Designing an antibody Fv against AP complex subunit sigma

The target is AP complex subunit sigma from Atherinomorphae, possibly just one domain of it. The site spans a strand, neighbouring loops and a helix, mixing hydrophobic side chains with acidic ones.

Target sequence: MIKFVLMVNQQGQTRLSRYYESVELSRRAALEADAVRCCLSRKKDQCSFVEFKDFKLVYRQYAALIIVVGVSDGENELSIYELIHNFYSGSFR

Starting Fv: VH: QVKLVESGGGVVQPGRSLRLSCEASGFNISNKNMHWVRQAPGKGLEWVAVISGNGNVKYYADSVKGRFTISRDNSKNTVFMQMDSLRAEDTAVYYCHRFHAGVKRYDDYWGQGTLVTVSS VL: DIQMTQSPSTLSASVGDRVTITCRASQSVQKFLAWYQQKAGKAPKLLIYKADKLHSGVPSRFSGSGSETDFTLTISSLQPDDVATYYCQQYSSIRWTFGQGTKVEIK

Modelled complex:
């Protein structure tokens, strides 16, 4: 289901990372850098999806933050997109 | 064999309503995103709306937001679009569309379309 | 929304010619770009997904290339059966957008 959650500022610095499945520490940095690069290369939009290796990234851009969720196989990108918004609203208003 | 069949199109005056249906067979729409795409006569393709597999998340093109409502009944394997406050610029063939290009699998299913004509 | 601009709008070529259609996005869509073929009076059908992956059953004379903002559909040897209108589409955003279409004709 959900493999990880990242919170990244607009300069590309990870502010929070949470892994819900085991990911080797050596692989996390490369994974985060690649995910951040994908998200920051795009102008602000209502929603975005990225296929990345053997899972999907679903992300939302906010004024100060980008929230990125890595998910396993399945067609849940719309539900995850709304989950990100609920998380953001509950945490940051 | 996979099949999508749209119905409910017709000729109506501006300001009136129509309800489109799309019945799927040969696959189950449960847990699958479903789309409407339209094409005005002689024009290109325009995405209209999407509904998530459980029906809880919906998005619309700006041109129809507030006037059109996508919905689904998974027990009938059917997607709907309620079209209110119709305008001349809504005249188009409306396609029900299933698209998925995932890591391991892809779907590309279109119906043959249903024509909606809005004219006075 | 992400704007998709196709070029040319209309293309006439002879049977056997190499045909190239371009599609440009107003911002990066990575490789989440599809190409569709639509024949007169018919629904569209998928040719290429992920910018360069050939959909099942599509003839190998079709190919796609590109990433980010600039994409190309190529027909290596135009056949009479390829007379159609071709659309690019980005699916990197929930709000899909299509190019305006390229009509391909035989001279």
């Amino acid at each position: 289901m959900i493999k990880f959650v990242l919170m990244v500022n607009q300069q590309g610095q990870t502010r929070l990372s949470r892994y819900y499945e085991s990911v080797e520490l050596s692989r996390r940095a490369a994974l985060e850098a690649d995910a951040v690069r994908c998200c920051l290369s795009r102008k602000k939009d209502q929603c975005s999806f990225v296929e990345f290796k053997d899972f999907k990234l679903v992300y939302r851009q906010y004024a100060a933050l980008i929230i990125v969720v890595g998910v396993s196989d399945g067609e849940n990108e719309l539900s995850i997109y709304e989950l990100i918004h609920n998380f953001y609203s509950g945490s940051f208003r | 064999q996979v099949k999508l069949v749209e119905s409910g199109g017709g000729v109506v005056q501006p300001g009136r309503s129509l309800r489109l249906s799309c019945e799927a067979s040969g696959f189950n729409i449960s847990n699958k995103n479903m789309h409407w795409v339209r094409q005005a006569p002689g024009k290109g393709l325009e995405w209209v709306a999407v509904i998530s597999g459980n029906g809880n998340v919906k998005y619309y093109a700006d041109s129809v937001k507030g006037r059109f409502t996508i919905s689904r009944d998974n027990s009938k394997n059917t997607v709907f679009m309620q079209m209110d406050s119709l305008r001349a610029e809504d005249t188009a063939v409306y396609y029900c569309h299933r698209f998925h290009a995932g890591v391991k699998r892809y779907d590309d299913y279109w119906g043959q379309g249903t024509l909606v004509t809005v004219s006075s | 929304d992400i704007q998709m601009t196709q070029s040319p709008s209309t293309l006439s070529a002879s049977v056997g010619d190499r045909v190239t259609i371009t599609c440009r996005a107003s911002q990066s869509v990575q490789k989440f770009l599809a190409w569709y073929q639509q024949k007169a009076g018919k629904a569209p059908k998928l040719l290429i997904y992920k910018a360069d992956k050939l959909h099942s059953g599509v003839p190998s004379r079709f190919s796609g290339s590109g990433s980010e903002t600039d994409f190309t559909l190529t027909i290596s040897s135009l056949q009479p059966d390829d007379v159609a209108t071709y659309y690019c589409q980005q699916y990197s955003s929930i709000r899909w957008t299509f190019g305006q279409g390229t009509k391909v004709e035989i001279k």

All structures and binding changes here are computed, not measured. Binder residues carry H: or L: for the heavy or light chain, and target residues have no prefix. Numbering is sequential along each chain.

At the start, H:Val50, H:Ser52, H:Val57 and H:Tyr59 gather around Leu78 on the helix, H:Arg98 pairs with Glu75, and the light chain lies along the strand from Phe49 to Glu51. Each mutant is made from the parent, meaning the best design so far, and compared with it.

H:His100Tyr/L:Gln30His/L:Ser93Gly: good idea or bad idea for predicted binding? H:His100 grazes Glu75, L:Gln30 rests on Val50, and L:Ser93 hydrogen-bonds to the Cys47 backbone.

Result: Good idea; predicted affinity rises, and this becomes the parent. H:Tyr100 lies against Glu75 and hydrogen-bonds to Lys56, Asp73 and the Gly74 backbone. L:His30 adds contact with Arg42, while L:Gly93 gives up the serine's bond. The new contacts probably outweigh that loss.

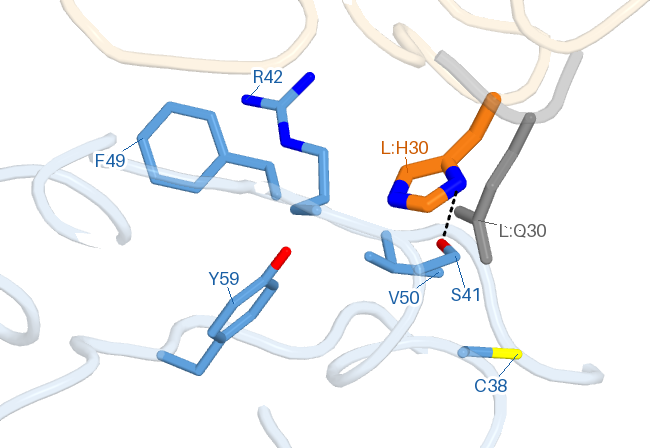
L:Gln30His, with the old side chain gray, the new one orange, and target residues including Arg42 and Val50 blue. The close-ups each come from a single predicted structure, whose polar contacts are dashed; some don't hold up in repeat predictions, and the text doesn't count them.

Can H:Val57His/H:Gly102His be regarded as beneficial for engaging the target? H:Val57 touches Leu78 and Glu82, while H:Gly102 hardly reaches Asp73.

Result: No, it is predicted to be inconsequential, and the parent stays. H:His57 adds Ser79 and H:His102 meets Phe49, but H:Asn33 leaves Leu78 and L:Gln27 leaves Gln46. Gains and losses may cancel.

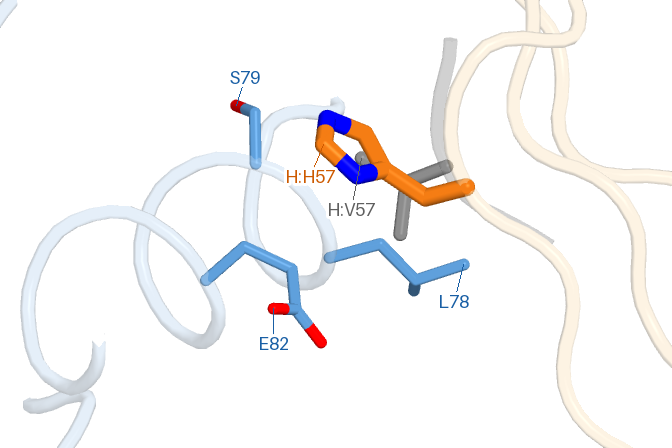
H:Val57His beside Leu78, Ser79 and Glu82.

What happens to affinity when H:Ile51Val/H:Ala101Tyr is introduced? H:Ile51 only brushes Leu78, and H:Ala101 has no lasting target contact.

Result: Computed affinity holds steady, so the parent is kept. H:Val51 sits clear of the target, while H:Tyr101 leans on Lys56 and bonds to it through its own backbone. These added contacts bring no evident benefit.

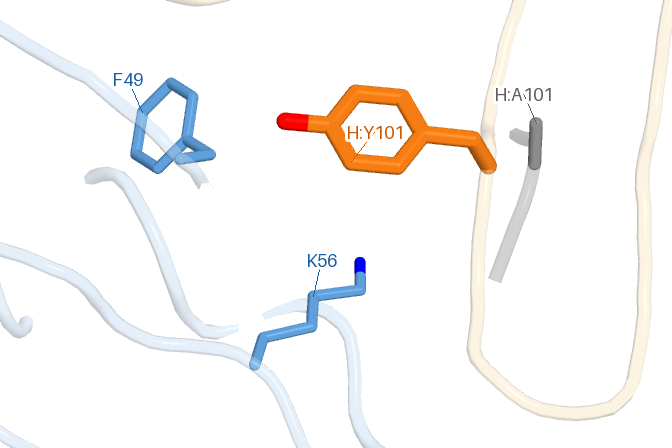
H:Ala101Tyr with Phe49 and Lys56.

Is binding lost with H:Lys32His/H:Asn33Ser/L:Lys50Ala? H:Lys32 skims Glu75, H:Asn33 contacts Glu75 and Leu78 with a backbone hydrogen bond to the former, and L:Lys50 forms a salt bridge with Glu51.

Result: Yes, predicted binding declines sharply, and the mutant is dropped. It cannot be placed reliably on the target, so its contacts are unknown. Alanine cannot keep the salt bridge, a plausible cost, though the heavy-chain mutations may also matter.

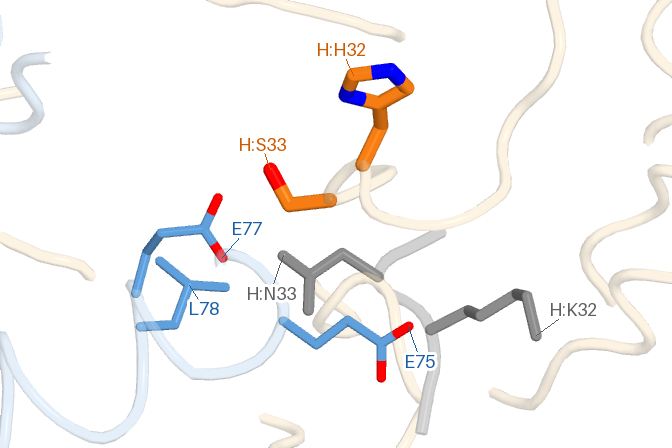
H:Lys32His/H:Asn33Ser with Glu75, Glu77 and Leu78.

Is H:Gly102Phe/L:Val29Trp a gain or a loss for binding, in your view? H:Gly102 and L:Val29 make only glancing contact, with Asp73 and Arg42 respectively.

Result: Seemingly neither; the prediction is a wash, and the parent stands. L:Trp29 settles against Arg42, H:Phe102 stays peripheral, and the H:Val103 backbone bonds to Glu51. Hydrogen bonds from H:Tyr100 to Gly74 and L:Ser92 to Arg42 disappear, perhaps offsetting this.

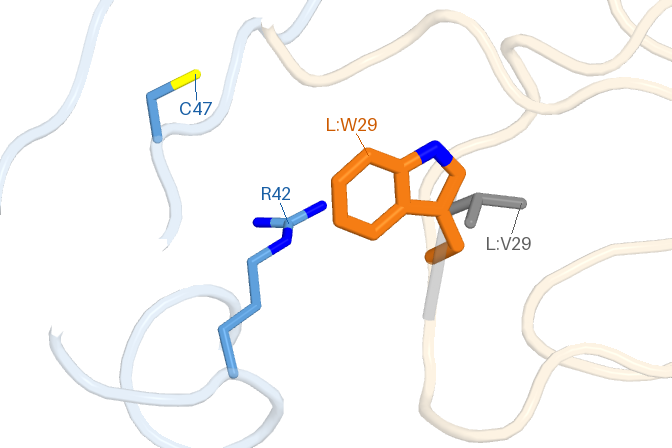
L:Val29Trp near Arg42 and Cys47, with the old binder laid onto the new pose.

Does H:Asp107Ser/L:Phe32Val make a better, worse or equivalent binder? H:Asp107 has no stable target contact, whereas L:Phe32 covers Phe49, Val50 and Glu51.

Result: A better binder by prediction, and the new parent. L:Val32 touches only Val50, and H:Ser107 remains off the target. The contacts do not explain the gain, though shedding a bulky ring, or a negative charge on a binder facing an acidic site, could help.

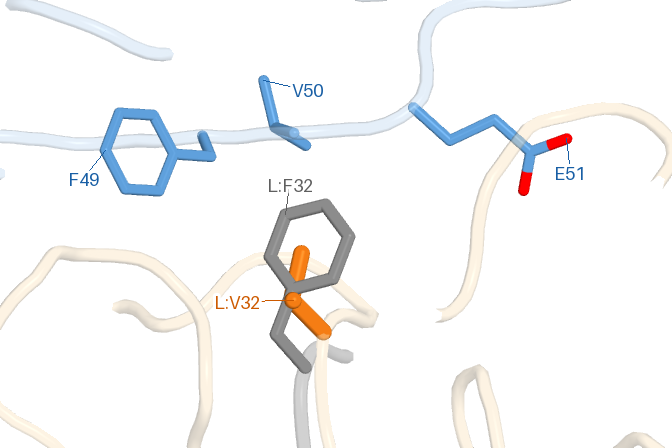
L:Phe32Val against Phe49, Val50 and Glu51.

H:Ser52Lys/H:Arg105Asn: good idea or bad idea for binding? H:Ser52 sits against Leu78, and H:Arg105 lightly touches Asp73 and Gly74.

Result: Bad idea; modelled binding drops steeply, and the parent is retained. No trustworthy pose emerges. A long, charged lysine may not fit beside Leu78, and removing the arginine may weaken attraction to the acidic surface.

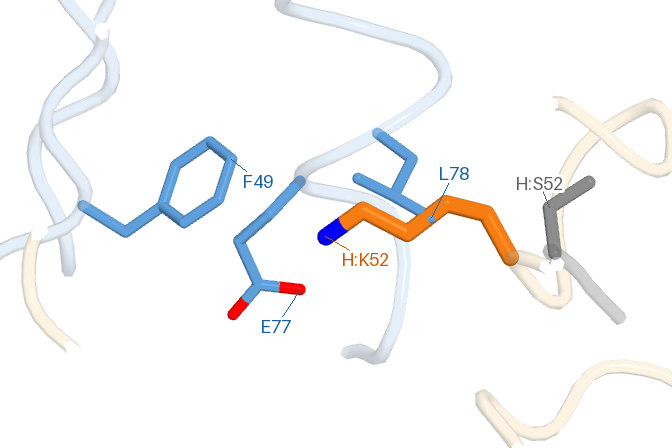
H:Ser52Lys near Phe49, Glu77 and Leu78, with the mutant laid onto the parent's pose.

Is L:Val32Glu/L:Ile94Val beneficial for engaging the target? L:Val32 rests on Val50, while L:Ile94 contacts Cys47, Phe49, Leu78 and Tyr81.

Result: Yes, it is predicted to be beneficial, and both mutations are carried forward. L:Val94 releases Cys47 but keeps the rest, and the H:Ala101 backbone gains a hydrogen bond to Lys56. L:Glu32 lies near the like-charged Glu51, normally a penalty, so the benefit may come from a subtly different fit.

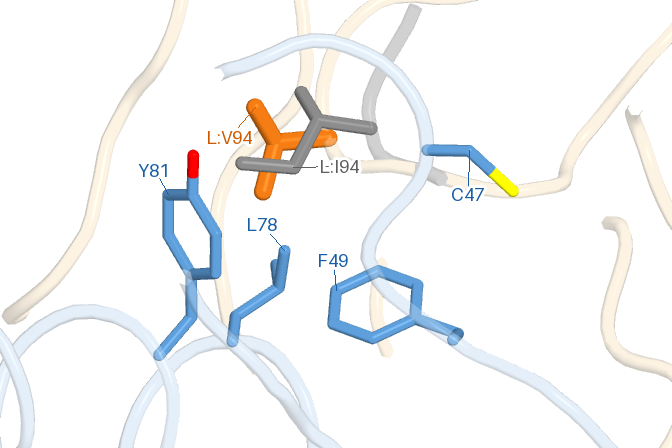
L:Ile94Val among Cys47, Phe49, Leu78 and Tyr81.

What happens to affinity with H:Val57Ser/L:Ser92Leu? H:Val57 lies on Leu78 and Glu82, and L:Ser92 pairs backbone to backbone with Phe49.

Result: Predicted affinity falls a long way, and the parent stays. H:Ser57 keeps only Leu78. L:Leu92 touches Ser48 but loses the backbone pairing, and L:Gln27 slips off Lys43 and Gln46. A large side chain may keep this light-chain loop from lying close to the strand.

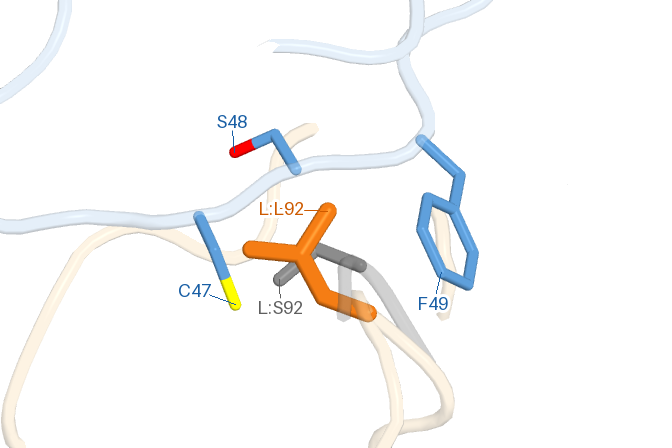
L:Ser92Leu beside Cys47, Ser48 and Phe49.

Is binding lost with H:Tyr100Trp/L:His30Tyr? In this parent, H:Tyr100 contacts Glu75 and hydrogen-bonds to Glu77, while L:His30 contacts Val50 and hydrogen-bonds to the target's Tyr59.

Result: Yes, computed binding declines, and neither mutation is kept. H:Trp100 still bonds to Glu77. L:Tyr30 meets Arg42 and Val50 without the bond to Tyr59, and L:Gln27 leaves Lys43. The larger rings may fit less well.

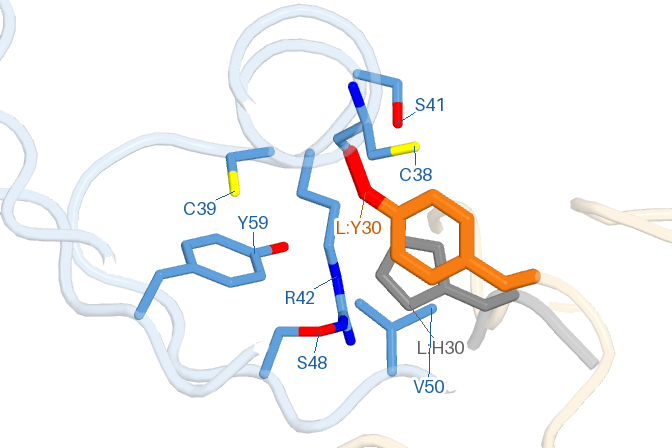
L:His30Tyr with target residues including Arg42, Val50 and Tyr59.

Would you call H:Val103Ile/L:Val94Tyr a gain or a loss for binding? H:Val103 nestles against Glu51, Asp54 and Phe55, and L:Val94 against Phe49, Leu78 and Tyr81.

Result: Seemingly a loss, as modelled, so the parent remains. H:Ile103 trades Glu51 for Lys56, and L:Tyr94 trades Leu78 for Cys47. Extra bulk merely shifts the contacts, suggesting that valine already fills one or both spaces.

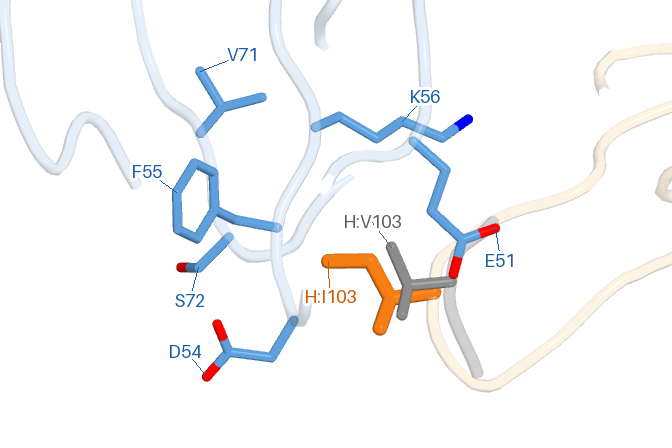
H:Val103Ile near Glu51, Asp54, Phe55 and Lys56.

Evaluate H:Asn31Gly/L:Ser92Gly: better binder, worse binder, or equivalent? H:Asn31 grazes Glu75, and L:Ser92 shares a backbone hydrogen bond with Phe49.

Result: A better predicted binder, which becomes the parent. H:Gly31 still only grazes Glu75, but L:Gly92 pairs with the backbones of both Ser48 and Phe49. L:Asp1 and L:Gln27 gain hydrogen bonds to Gln46, and L:Ile2 reaches Cys47, although L:Val94 leaves Leu78. Glycine plausibly lets the light chain settle closer to this target loop.

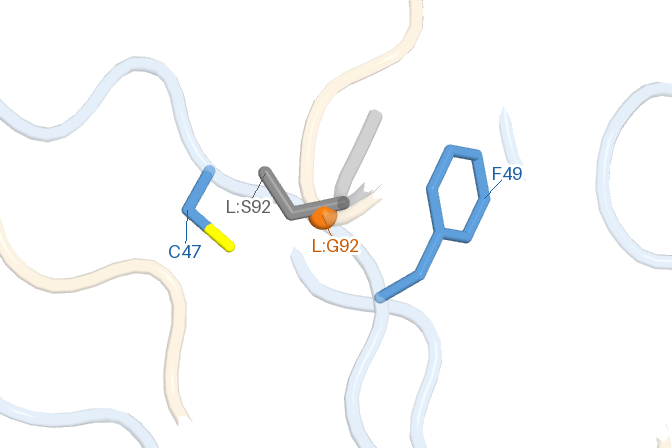
L:Ser92Gly beside Cys47 and Phe49.

H:Tyr59Phe/H:Tyr100Phe/L:Glu32Tyr: good idea or bad idea for binding? H:Tyr59 lies on Leu78 and Tyr81 and hydrogen-bonds to Glu82. H:Tyr100 bonds to Glu77 and the Glu75 backbone, and L:Glu32 touches Val50.

Result: Bad idea; predicted binding drops heavily, and the parent stands. Both phenylalanines lose the hydrogen bonds, and H:Phe59 keeps only Leu78. L:Tyr32 spreads from Phe49 to Glu51, while H:Ala101 loses its bond to Lys56 and H:Val103 leaves Asp54 and Phe55. The missing hydroxyls are likely costs, though the new light-chain ring may contribute.

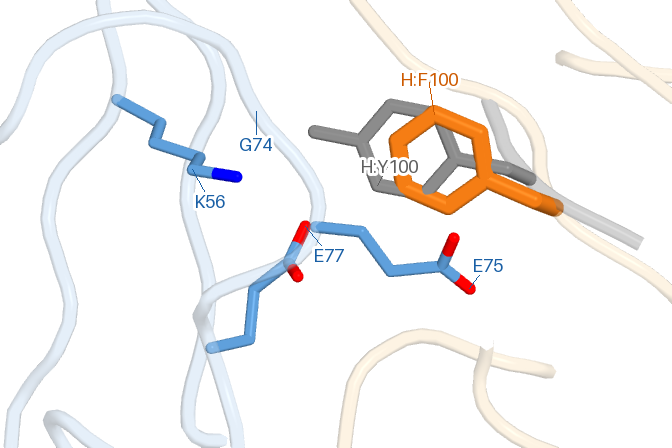
H:Tyr100Phe with Lys56, Gly74, Glu75 and Glu77.

Can L:Gln27Thr/L:Tyr91Trp be considered beneficial for binding? L:Gln27 lies along Asp45 and Gln46, bonding to the latter's side chain and backbone, while L:Tyr91 just brushes Phe49.

Result: No, it is predicted to be detrimental and is set aside. L:Thr27 merely skims Lys43, L:Trp91 adds no contact, and H:Arg105 loses a salt bridge with Glu75. Threonine is probably too short to replace glutamine's bonds.

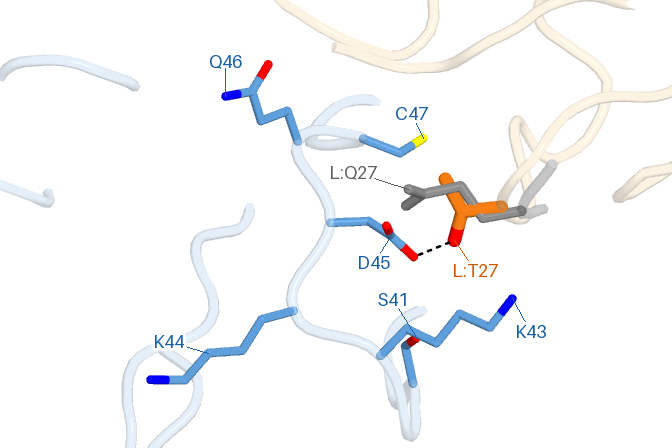
L:Gln27Thr by the loop containing Lys43, Asp45 and Gln46.

What happens to affinity when H:Arg98Tyr/L:Ser28Asp is introduced? H:Arg98 forms a salt bridge with Glu75, and L:Ser28 scarcely meets Cys47.

Result: Modelled affinity falls, and the parent is unchanged. H:Tyr98 makes no lasting contact, and L:Asp28 stays marginal. H:Asn33 stops resting on Glu75 and H:Tyr100 loses Glu77, so the salt bridge may help to position its neighbours.

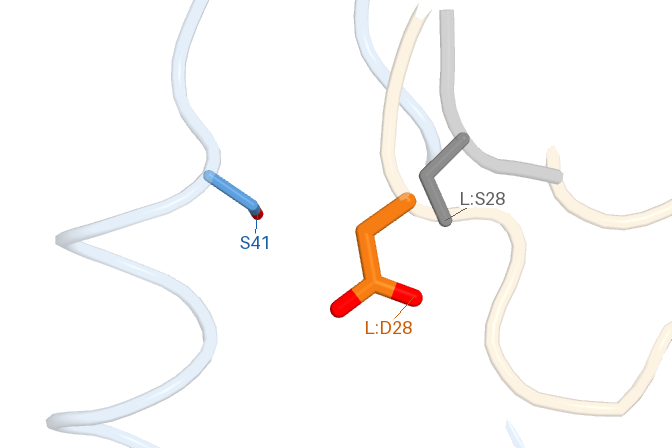
L:Ser28Asp near Ser41.

Is binding lost with H:Val103Met/L:Gly92Ser? H:Val103 contacts Glu51, Asp54 and Phe55, and L:Gly92 pairs with the Ser48 and Phe49 backbones.

Result: Yes, predicted binding declines greatly, and the mutant is discarded. H:Met103 adds Lys56 and backbone bonds to Glu51 and Asp73, while L:Ser92 bonds to Arg42, Ser48 and Phe49. However, H:Ala101 loses its bond to Lys56, and L:Asp1 and L:Ile2 lose contacts with Gln46. Larger side chains may unsettle the fit, but the contacts alone do not explain so large a drop.

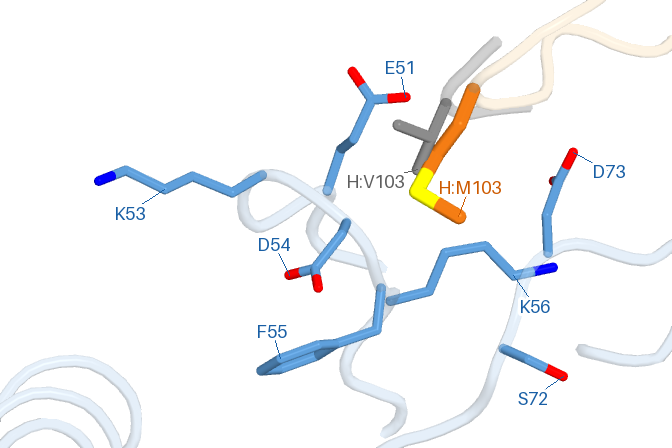
H:Val103Met among Glu51, Asp54, Phe55, Lys56 and Asp73.

Would you expect a gain or a loss from H:Tyr59Arg/L:Val94Arg? H:Tyr59 covers Leu78, Tyr81 and Glu82, hydrogen-bonding to the last, and L:Val94 touches Phe49 and Tyr81.

Result: Seemingly a loss in computed binding, so the parent holds. H:Arg59 forms a salt bridge with Glu82 but abandons Leu78 and Tyr81. L:Arg94 keeps the valine's partners and hydrogen-bonds to Tyr81. The new polar bonds probably do not repay the lost packing and the cost of placing charge on a hydrophobic patch.

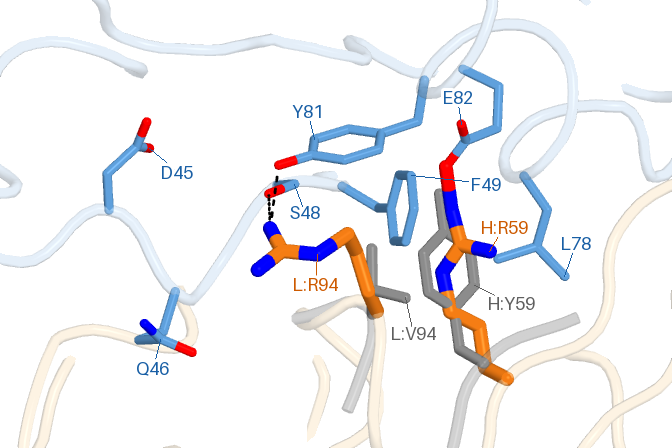
H:Tyr59Arg/L:Val94Arg around Phe49, Leu78, Tyr81 and Glu82.

The best design is H:Asn31Gly/H:His100Tyr/H:Asp107Ser/L:Gln30His/L:Phe32Glu/L:Ser92Gly/L:Ser93Gly/L:Ile94Val. It is predicted to bind far better than the start, with moderate confidence in its modelled interface.

Final Fv: VH: QVKLVESGGGVVQPGRSLRLSCEASGFNISGKNMHWVRQAPGKGLEWVAVISGNGNVKYYADSVKGRFTISRDNSKNTVFMQMDSLRAEDTAVYYCHRFYAGVKRYSDYWGQGTLVTVSS VL: DIQMTQSPSTLSASVGDRVTITCRASQSVHKELAWYQQKAGKAPKLLIYKADKLHSGVPSRFSGSGSETDFTLTISSLQPDDVATYYCQQYGGVRWTFGQGTKVEIK

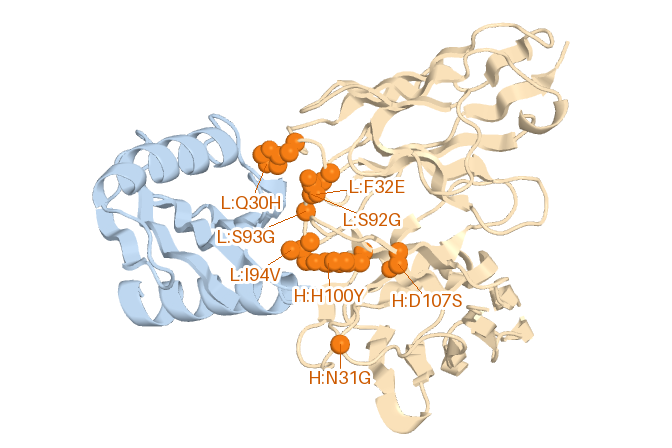
The final complex, with the target pale blue, the binder pale orange, and side chains that differ from the start as orange spheres.

What does this target want from a binder? The mutations came in groups, so preferences at single positions are inferences. Around the helix, the predictions favor tyrosines that both pack and hydrogen-bond: H:Tyr59 at Leu78, Tyr81 and Glu82, and H:Tyr100 at Glu75 and Glu77. They also favor positive partners for the acids, with H:Arg98 and H:Arg105 at Glu75 and L:Lys50 at Glu51, and they favor keeping H:Asn33 and a small H:Ser52.

Along the strand and loops, the predictions favor a close fit: glycine at L:92 for backbone pairing, compact valines at L:94 and H:103, and polar side chains that reach their partners, L:Gln27 to Gln46 and L:His30 to the target's Tyr59. They argue against bulk at L:92, L:94 or H:103, an aromatic ring at L:32, long charged side chains on the hydrophobic patch around Leu78, and removing the tyrosine hydroxyls or the salt bridges.